The target is an HNH nuclease domain-containing protein from Cupriavidus taiwanensis.

Target sequence: MSSQKFSAAQREAIYKAHNGKCVYTRQLLDLASFHIDHVVPEELADDQTALEEVKRKLNLDEKFDLFGYANLLLATPGANMQKGSRVFNPDDCRFYLGIAEAKKPDVLGHLRVIAS

Starting binder sequence: QELSREDARDYEDGFVRAAEENGGVSLSSILRALSRDEARAFIRRPVAEFADDDILTPARLRRLFRSFLRLVFRRR

Co-folded model of the target and the binder:
Amino acid sequence: MSSQKFSAAQREAIYKAHNGKCVYTRQLLDLASFHIDHVVPEELADDQTALEEVKRKLNLDEKFDLFGYANLLLATPGANMQKGSRVFNPDDCRFYLGIAEAKKPDVLGHLRVIAS
Amino acid sequence: QELSREDARDYEDGFVRAAEENGGVSLSSILRALSRDEARAFIRRPVAEFADDDILTPARLRRLFRSFLRLVFRRR
């Protein structure tokens, strides 16, 4: 169950930063129908022991923000549902987090344009 | 589907970050992430310089992907 809510501006900024493409299928997504995927599953917010173990395995900063833009990717609804709350192995997680982290400045840049 | 310029840059960013976190990534990990035809086109020239178990640093990865982008997309 996703508890994180995104404004229209946030959804647009994330979409544009990721070139509108599902990270898993590389399909171009409709702005009206894409999902936002958490690389480290959002559900770990409810399981602090599991979250800390994942942070340790991935060598993530203590300040890693489960809800931050560096943990977010675009996905088709089908790919997002298929992933569910699964945690990828460490190498795959680092790969996907690398993509998301690289996009974070672009997300913030688009937000500033939209907000202005 | 054919690999777009944006796809290649996303892959570059992902592998560079993984290499920064692990001290490198292997060529086999890159090849596993790409289809056989894309991998052959992607690293055709650099493959002659690397064995499958070679560990690629962030700097070498960026050079590899920039060479790939020039070869595949320079006419566009």
């Amino acid at each position: 169950m996703s508890s994180q809510k995104f404004s229209a501006a946030q959804r647009e900024a994330i979409y544009k930063a990721h070139n509108g493409k599902c990270v898993y299928t590389r399909q171009l997504l409709d702005l009206a129908s894409f999902h936002i995927d958490h690389v480290v599953p959002e559900e770990l917010a409810d399981d602090q022991t599991a979250l800390e173990e994942v942070k340790r395995k991935l060598n993530l900063d203590e300040k890693f923000d489960l809800f931050g833009y560096a943990n977010l990717l675009l996905a088709t609804p089908g790919a997002n549902m298929q992933k569910g709350s699964r945690v990828f192995n460490p190498d795959d997680c680092r790969f996907y987090l690398g993509i998301a982290e690289a996009k974070k400045p672009d997300v913030l840049g688009h937000l500033r344009v939209i907000a202005s | 589907q054919e690999l777009s310029r944006e796809d290649a840059r996303d892959y570059e960013d992902g592998f560079v970050r993984a290499a920064e976190e692990n001290g490198g990534v292997s060529l086999s990990s890159i090849l596993r992430a790409l289809s056989r035809d894309e991998a052959r086109a992607f690293i055709r020239r650099p493959v002659a310089e690397f064995a499958d178990d070679d560990i690629l640093t962030p700097a070498r990865l960026r050079r590899l992907f920039r060479s790939f982008l020039r070869l595949v997309f320079r006419r566009r």

Every structure and effect on binding described here is a computer prediction, presumably a reasonable guess, and none has been measured.

The first mutant, Y11R/I43L, alters binder helices 1 and 3. Neither old residue has known partners, since the starting design cannot be placed reliably on the target. The mutant ranks worse. Its placement is also uncertain, so contacts offer no explanation, and the starting design remains the current lead.

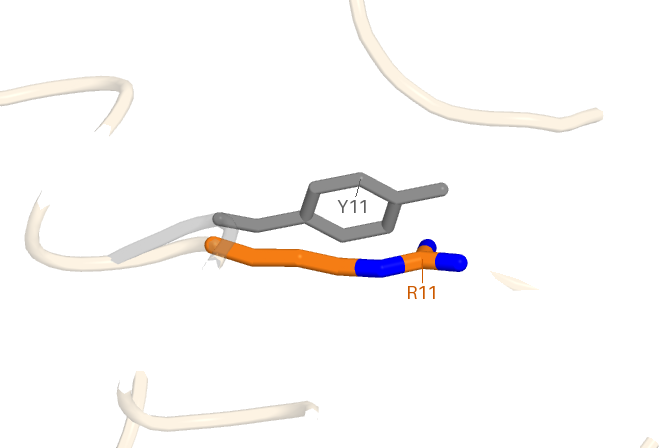
Y11R, with the old binder laid onto the new pose and no target residue near enough to draw; close-ups show old side chains gray, new ones orange and target residues blue. These views use one predicted model apiece and draw its polar contacts as dashes; the description keeps to bonds found in a majority of the models.

S4T changes a loop serine just before helix 1, likewise without known partners. Predicted affinity is far higher, and this becomes the current lead. The binder now has a defined position, with T4 hydrogen-bonded to target K21. Threonine keeps the hydroxyl and adds a methyl group, which may restrict the backbone and steady the start of the helix.

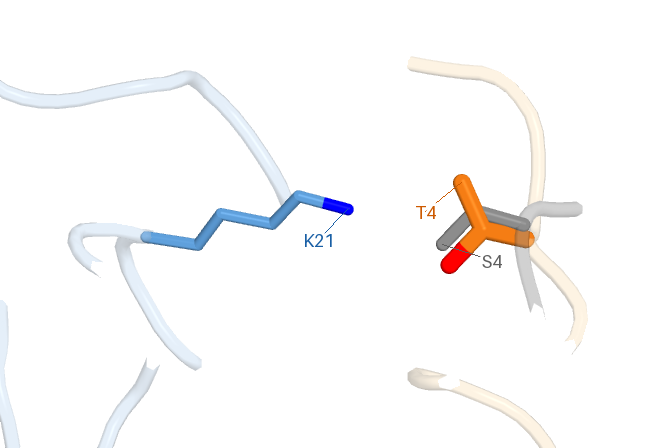
S4T beside target K21.

In Q1I/S35A, the old glutamine lies against target T25, R26 and Q27, its backbone hydrogen-bonded to R26, while the loop serine grazes R26. The mutant ranks far worse. I1 retains only target Q27, and A35 brushes target Y24. Binder D7 gains a salt bridge to target R26, but Y11 and A33 lose their hydrogen bonds to it, suggesting that this arginine is held less favorably.

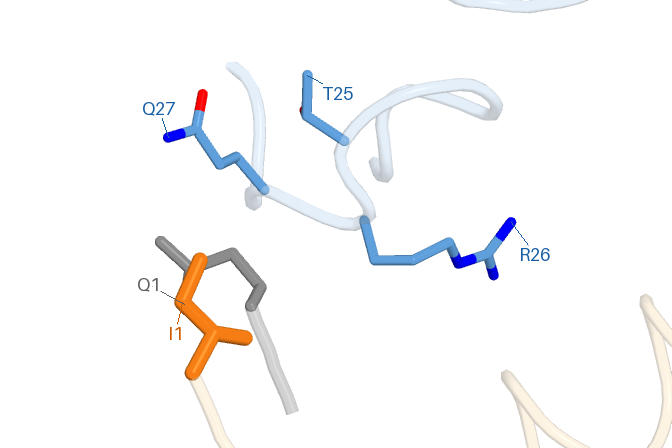
Q1I with target T25, R26 and Q27.

N22L replaces a helix 1 asparagine that rests against target R94. Predicted affinity is far lower. The binder no longer has a dependable placement. Leucine is similar in size but cannot hydrogen-bond through its side chain, probably a poor match for the charged patch around target D91 and R94.

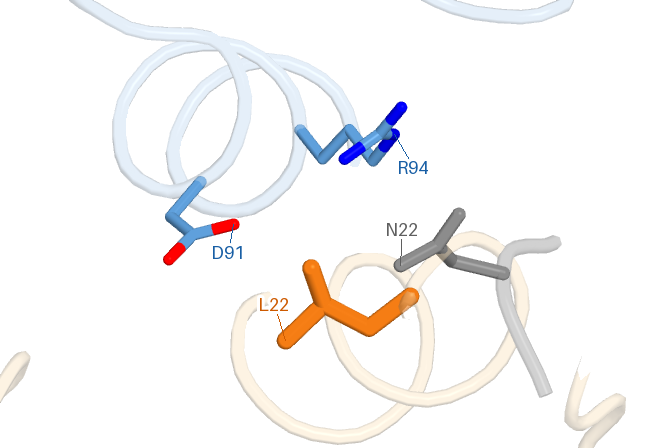
N22L near target D91 and R94.

Y11D/E38R changes two partners of target R26: Y11 hydrogen-bonds to it while touching target F95, and E38, in helix 3, forms a salt bridge with it. This pair ranks far worse, with no reliable binding arrangement. Losing the aromatic ring and putting a positive charge near an arginine are both plausible causes.

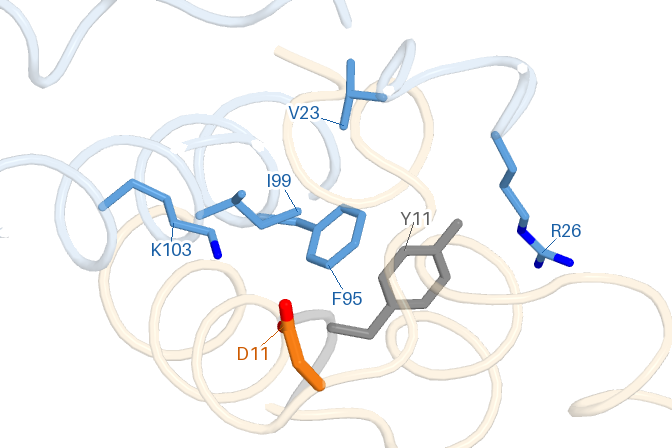
Y11D laid onto the earlier design's pose, with target V23, R26, F95, I99 and K103.

D7E/L34F lengthens a helix 1 acid that pairs with target K21 and enlarges a loop leucine at the edge of target R26. Predicted affinity is far lower. E7 keeps the salt bridge and F34 remains marginal, but hydrogen bonds from binder T4 to target K21 and binder D10 to target N19 disappear. Conserving charge may not preserve the spacing of a polar network, though the phenylalanine could also be responsible.

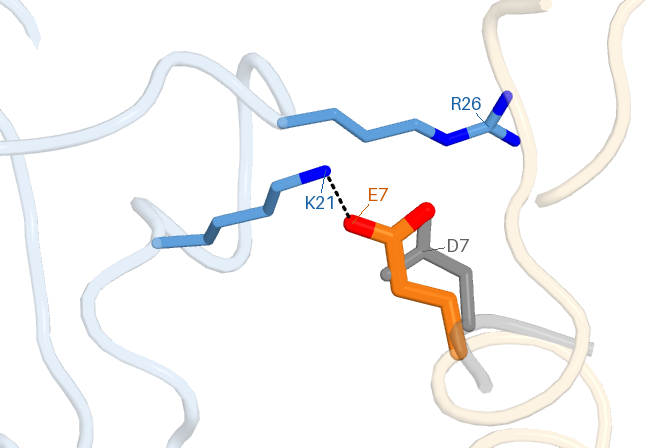
D7E with target K21 and R26.

E21A/I55R alters a helix 1 glutamate that skims target N59 and a loop isoleucine with no lasting target partner. The mutant ranks better and becomes the current lead, carrying both edits forward. A21 fits against target R94, its backbone hydrogen-bonded to N59, and R55 forms a salt bridge with target D91. A closer fit and a new charge pair could each contribute.

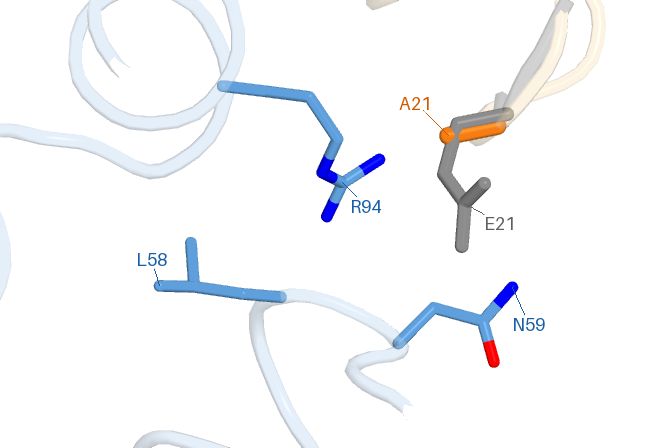
E21A with target L58, N59 and R94.

N22L is tried on this new background, where the asparagine hydrogen-bonds to target D91 as well as touching R94. It ranks far worse, and the model cannot settle on a complex. Two single-edit results now support the inference that this site needs a polar side chain such as the amide.

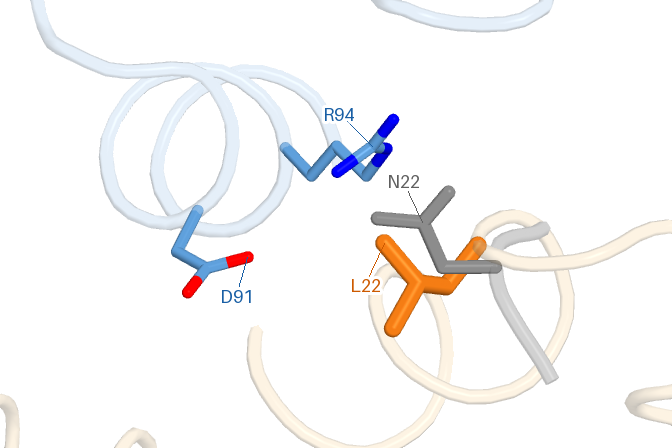
N22L beside target D91 and R94.

L3K/F15L replaces a loop leucine lying along target R26 and a helix 1 phenylalanine resting on target F95. Predicted affinity is far lower, and the binder's position becomes uncertain. Lysine may repel the arginine, while leucine gives up the contact between aromatic rings.

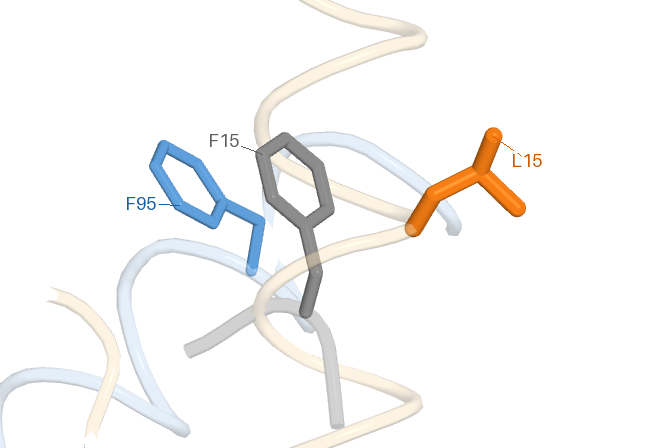
F15L laid onto the earlier design's pose, with target F95.

D13T/R17Y edits successive turns of helix 1. D13 only grazes target A102, whereas R17 runs along target G98, E101 and A102 and forms a salt bridge with E101. The result ranks far worse. No trustworthy placement remains. Losing the arginine's reach and charge seems the likelier cause, although the edits are not separated.

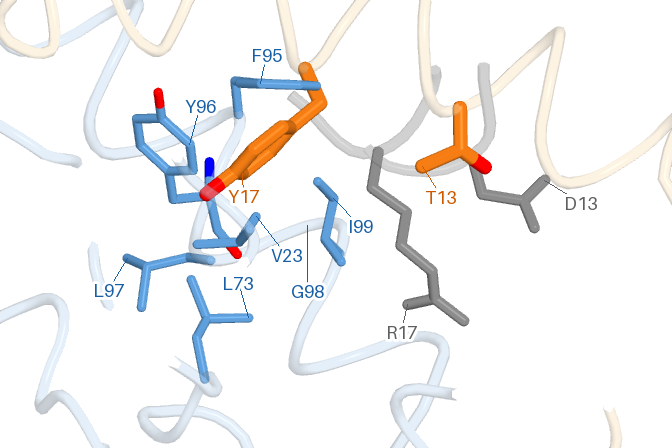
R17Y and D13T laid onto the earlier design's pose, with target V23, L73, F95, Y96, L97, G98 and I99.

F15I/R32I removes the ring that meets target F95 and a helix 2 arginine paired with target D92. Predicted affinity is far lower. I15 still reaches F95, but I32 merely brushes target Y96, and binder N22 loses contact with target R94. The missing salt bridge is a likely cost, since isoleucine offers an acid no partner.

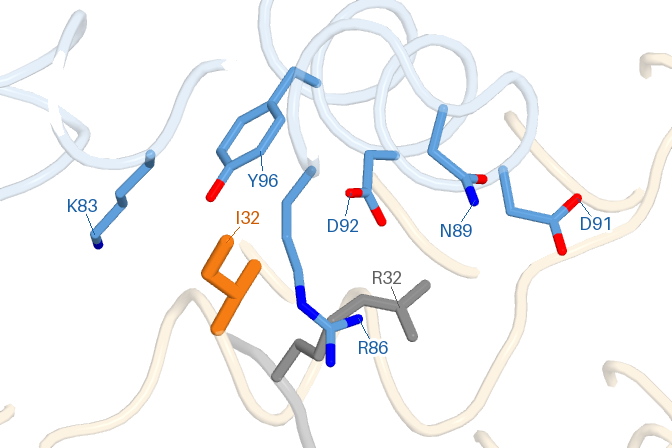
R32I with target K83, R86, N89, D91, D92 and Y96.

Y11D/L34D puts acids in place of the tyrosine that engages target R26 and F95 and the leucine that skirts R26. The mutant ranks far worse and cannot be docked with confidence. Negative charge near this arginine is apparently not enough, perhaps because aspartate lacks the tyrosine's reach and flat surface.

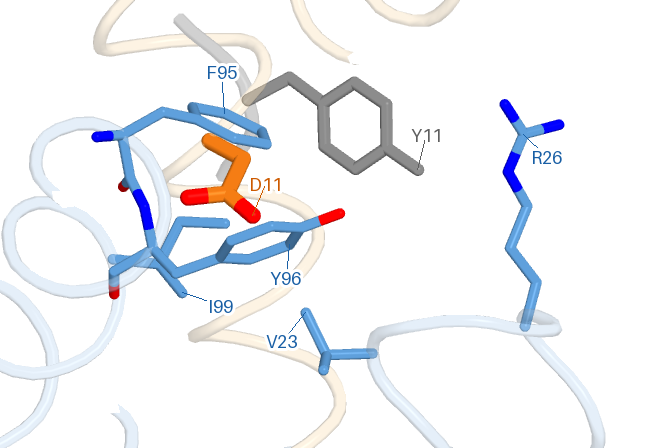
Y11D laid onto the earlier design's pose, with target V23, R26, F95, Y96 and I99.

In A33Q/L34R, the old helix 2 alanine touches target F95 and hydrogen-bonds to target R26 through its backbone, while L34 has only slight contact with R26. Predicted affinity is far lower. The binder shifts: Q33 still meets F95, R34 grazes target D92, and binder L3 leaves R26. Two long polar side chains may be hard to accommodate beside the target's aromatic patch.

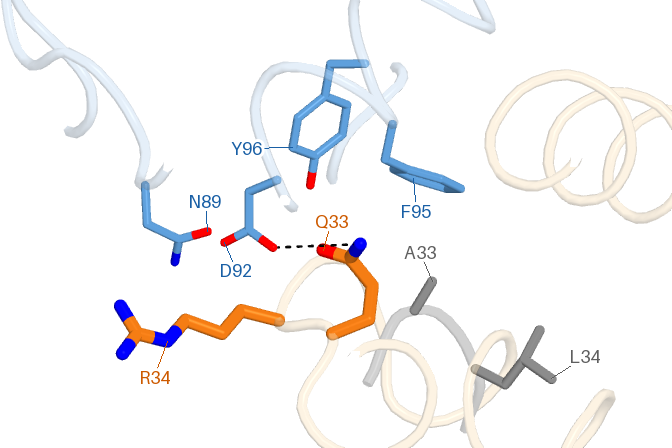
A33Q and L34R, with the old binder laid onto the new pose, near target N89, D92, F95 and Y96.

L3Q/F15H makes polar substitutions at the leucine against target R26 and the phenylalanine against target F95. It ranks far worse, leaving the binding geometry unresolved. Neither new residue is strongly charged, so the loss of nonpolar surface is a plausible explanation shared with L3K/F15L.

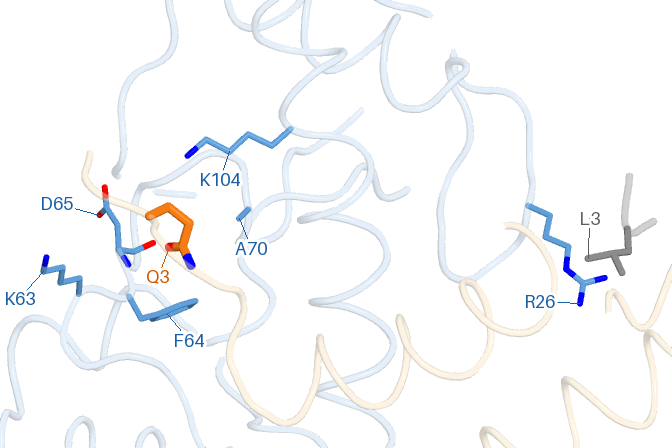
L3Q laid onto the earlier design's pose, with target R26, K63, F64, D65, A70 and K104.

S35P changes the loop serine on the fringe of target R26. Predicted affinity is lower. P35 has no persistent target contact, and binder Y11 trades its hydrogen bond with R26 for simple contact, while binder D7 gains a salt bridge there. Proline's constrained backbone may disturb the groups around the arginine.

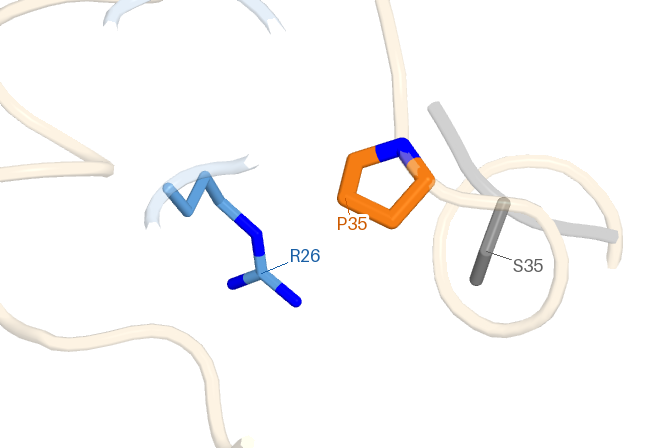
S35P near target R26.

F15I/A18S alters helix 1 residues that lie against target F95 and R94, respectively. This mutant ranks worse. S18 keeps the R94 contact, but I15 hardly reaches F95 and binder N22 loses contact with R94. Poorer coverage of the target's ring may contribute. The penalty is milder than for F15I/R32I, consistent with a role for the R32 salt bridge.

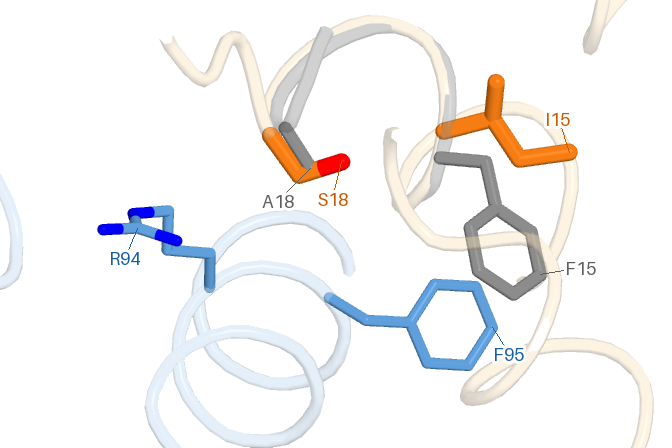
A18S and F15I with target R94 and F95.

A33I/L71R replaces the alanine that contacts target F95 and R26, along with a helix 4 leucine that has no stable target contact. Predicted affinity is higher, and both edits pass into the current lead. I33 gives up the backbone hydrogen bond to R26 but lies against target D92 and F95, while binder R32 gains a hydrogen bond to target N89. R71 stays out of the interface, so better filling by isoleucine is the likelier explanation, though it is not tested alone.

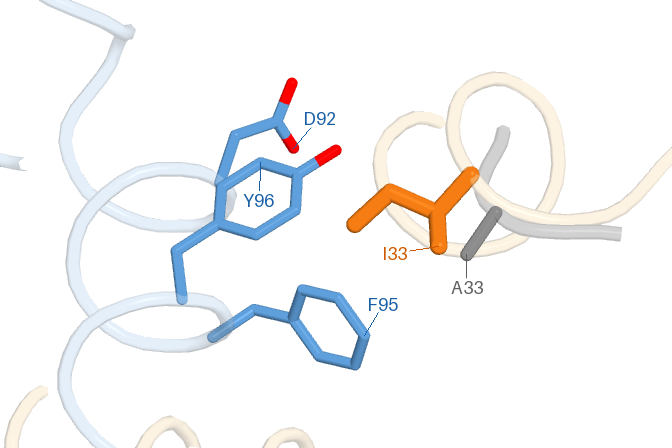
A33I with target D92, F95 and Y96.

S29L replaces a helix 2 serine hydrogen-bonded to target D92. The ranking is essentially unchanged, and the current lead keeps its serine. L29 contacts target D91, D92 and F95, but the serine's hydrogen bond is gone, as is the bond from the binder S26 backbone to D91. Added surface seems to offset the lost polar contacts.

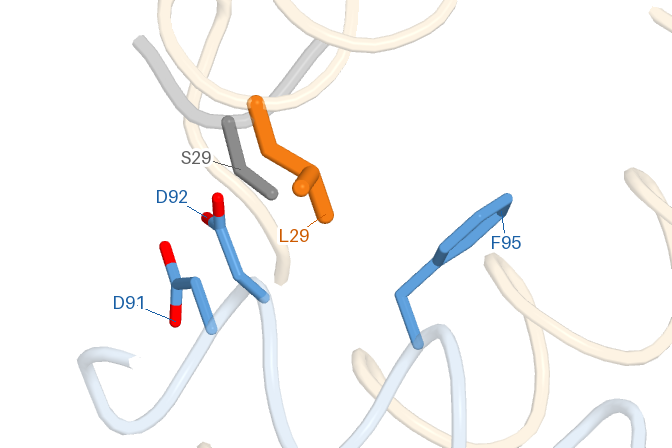
S29L with target D91, D92 and F95.

The best design overall is S4T/E21A/A33I/I55R/L71R, which ranks far better than the start and has a confidently predicted interface.

Final binder sequence: QELTREDARDYEDGFVRAAEANGGVSLSSILRILSRDEARAFIRRPVAEFADDDRLTPARLRRLFRSFLRRVFRRR

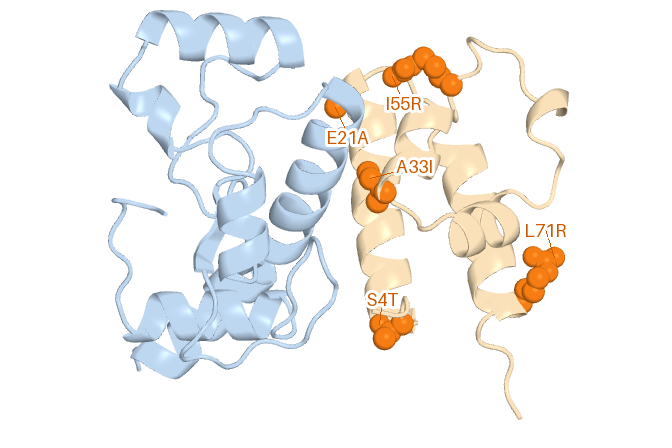
The final complex, with the target pale blue, the binder pale orange and side chains that differ from the start as orange spheres.

The predictions favor a nonpolar center surrounded by well-matched polar groups. Binder Y11, F15 and I33 gather around target F95, favoring aromatic rings at 11 and 15 and a branched hydrophobe at 33, although these positions are only tested alongside other edits. Small residues at binder 18 and 21 fit against target R94.

The target's acids favor complementary partners: binder R17 for E101, R32 for D92 and R55 for D91, with N22 and S26 also hydrogen-bonding to D91. On the basic side, binder T4 and D7 hold target K21, D10 pairs with target K103, and Q1, L3, Y11 and E38 surround target R26.

The clearest single-edit preferences are threonine over serine at binder position 4, asparagine over leucine at 22, and serine over proline at 35, while 29 tolerates serine or leucine. The combined edits further argue against removing the aromatic rings, making position 3 polar, breaking the salt bridges or adding positive charge near target R26.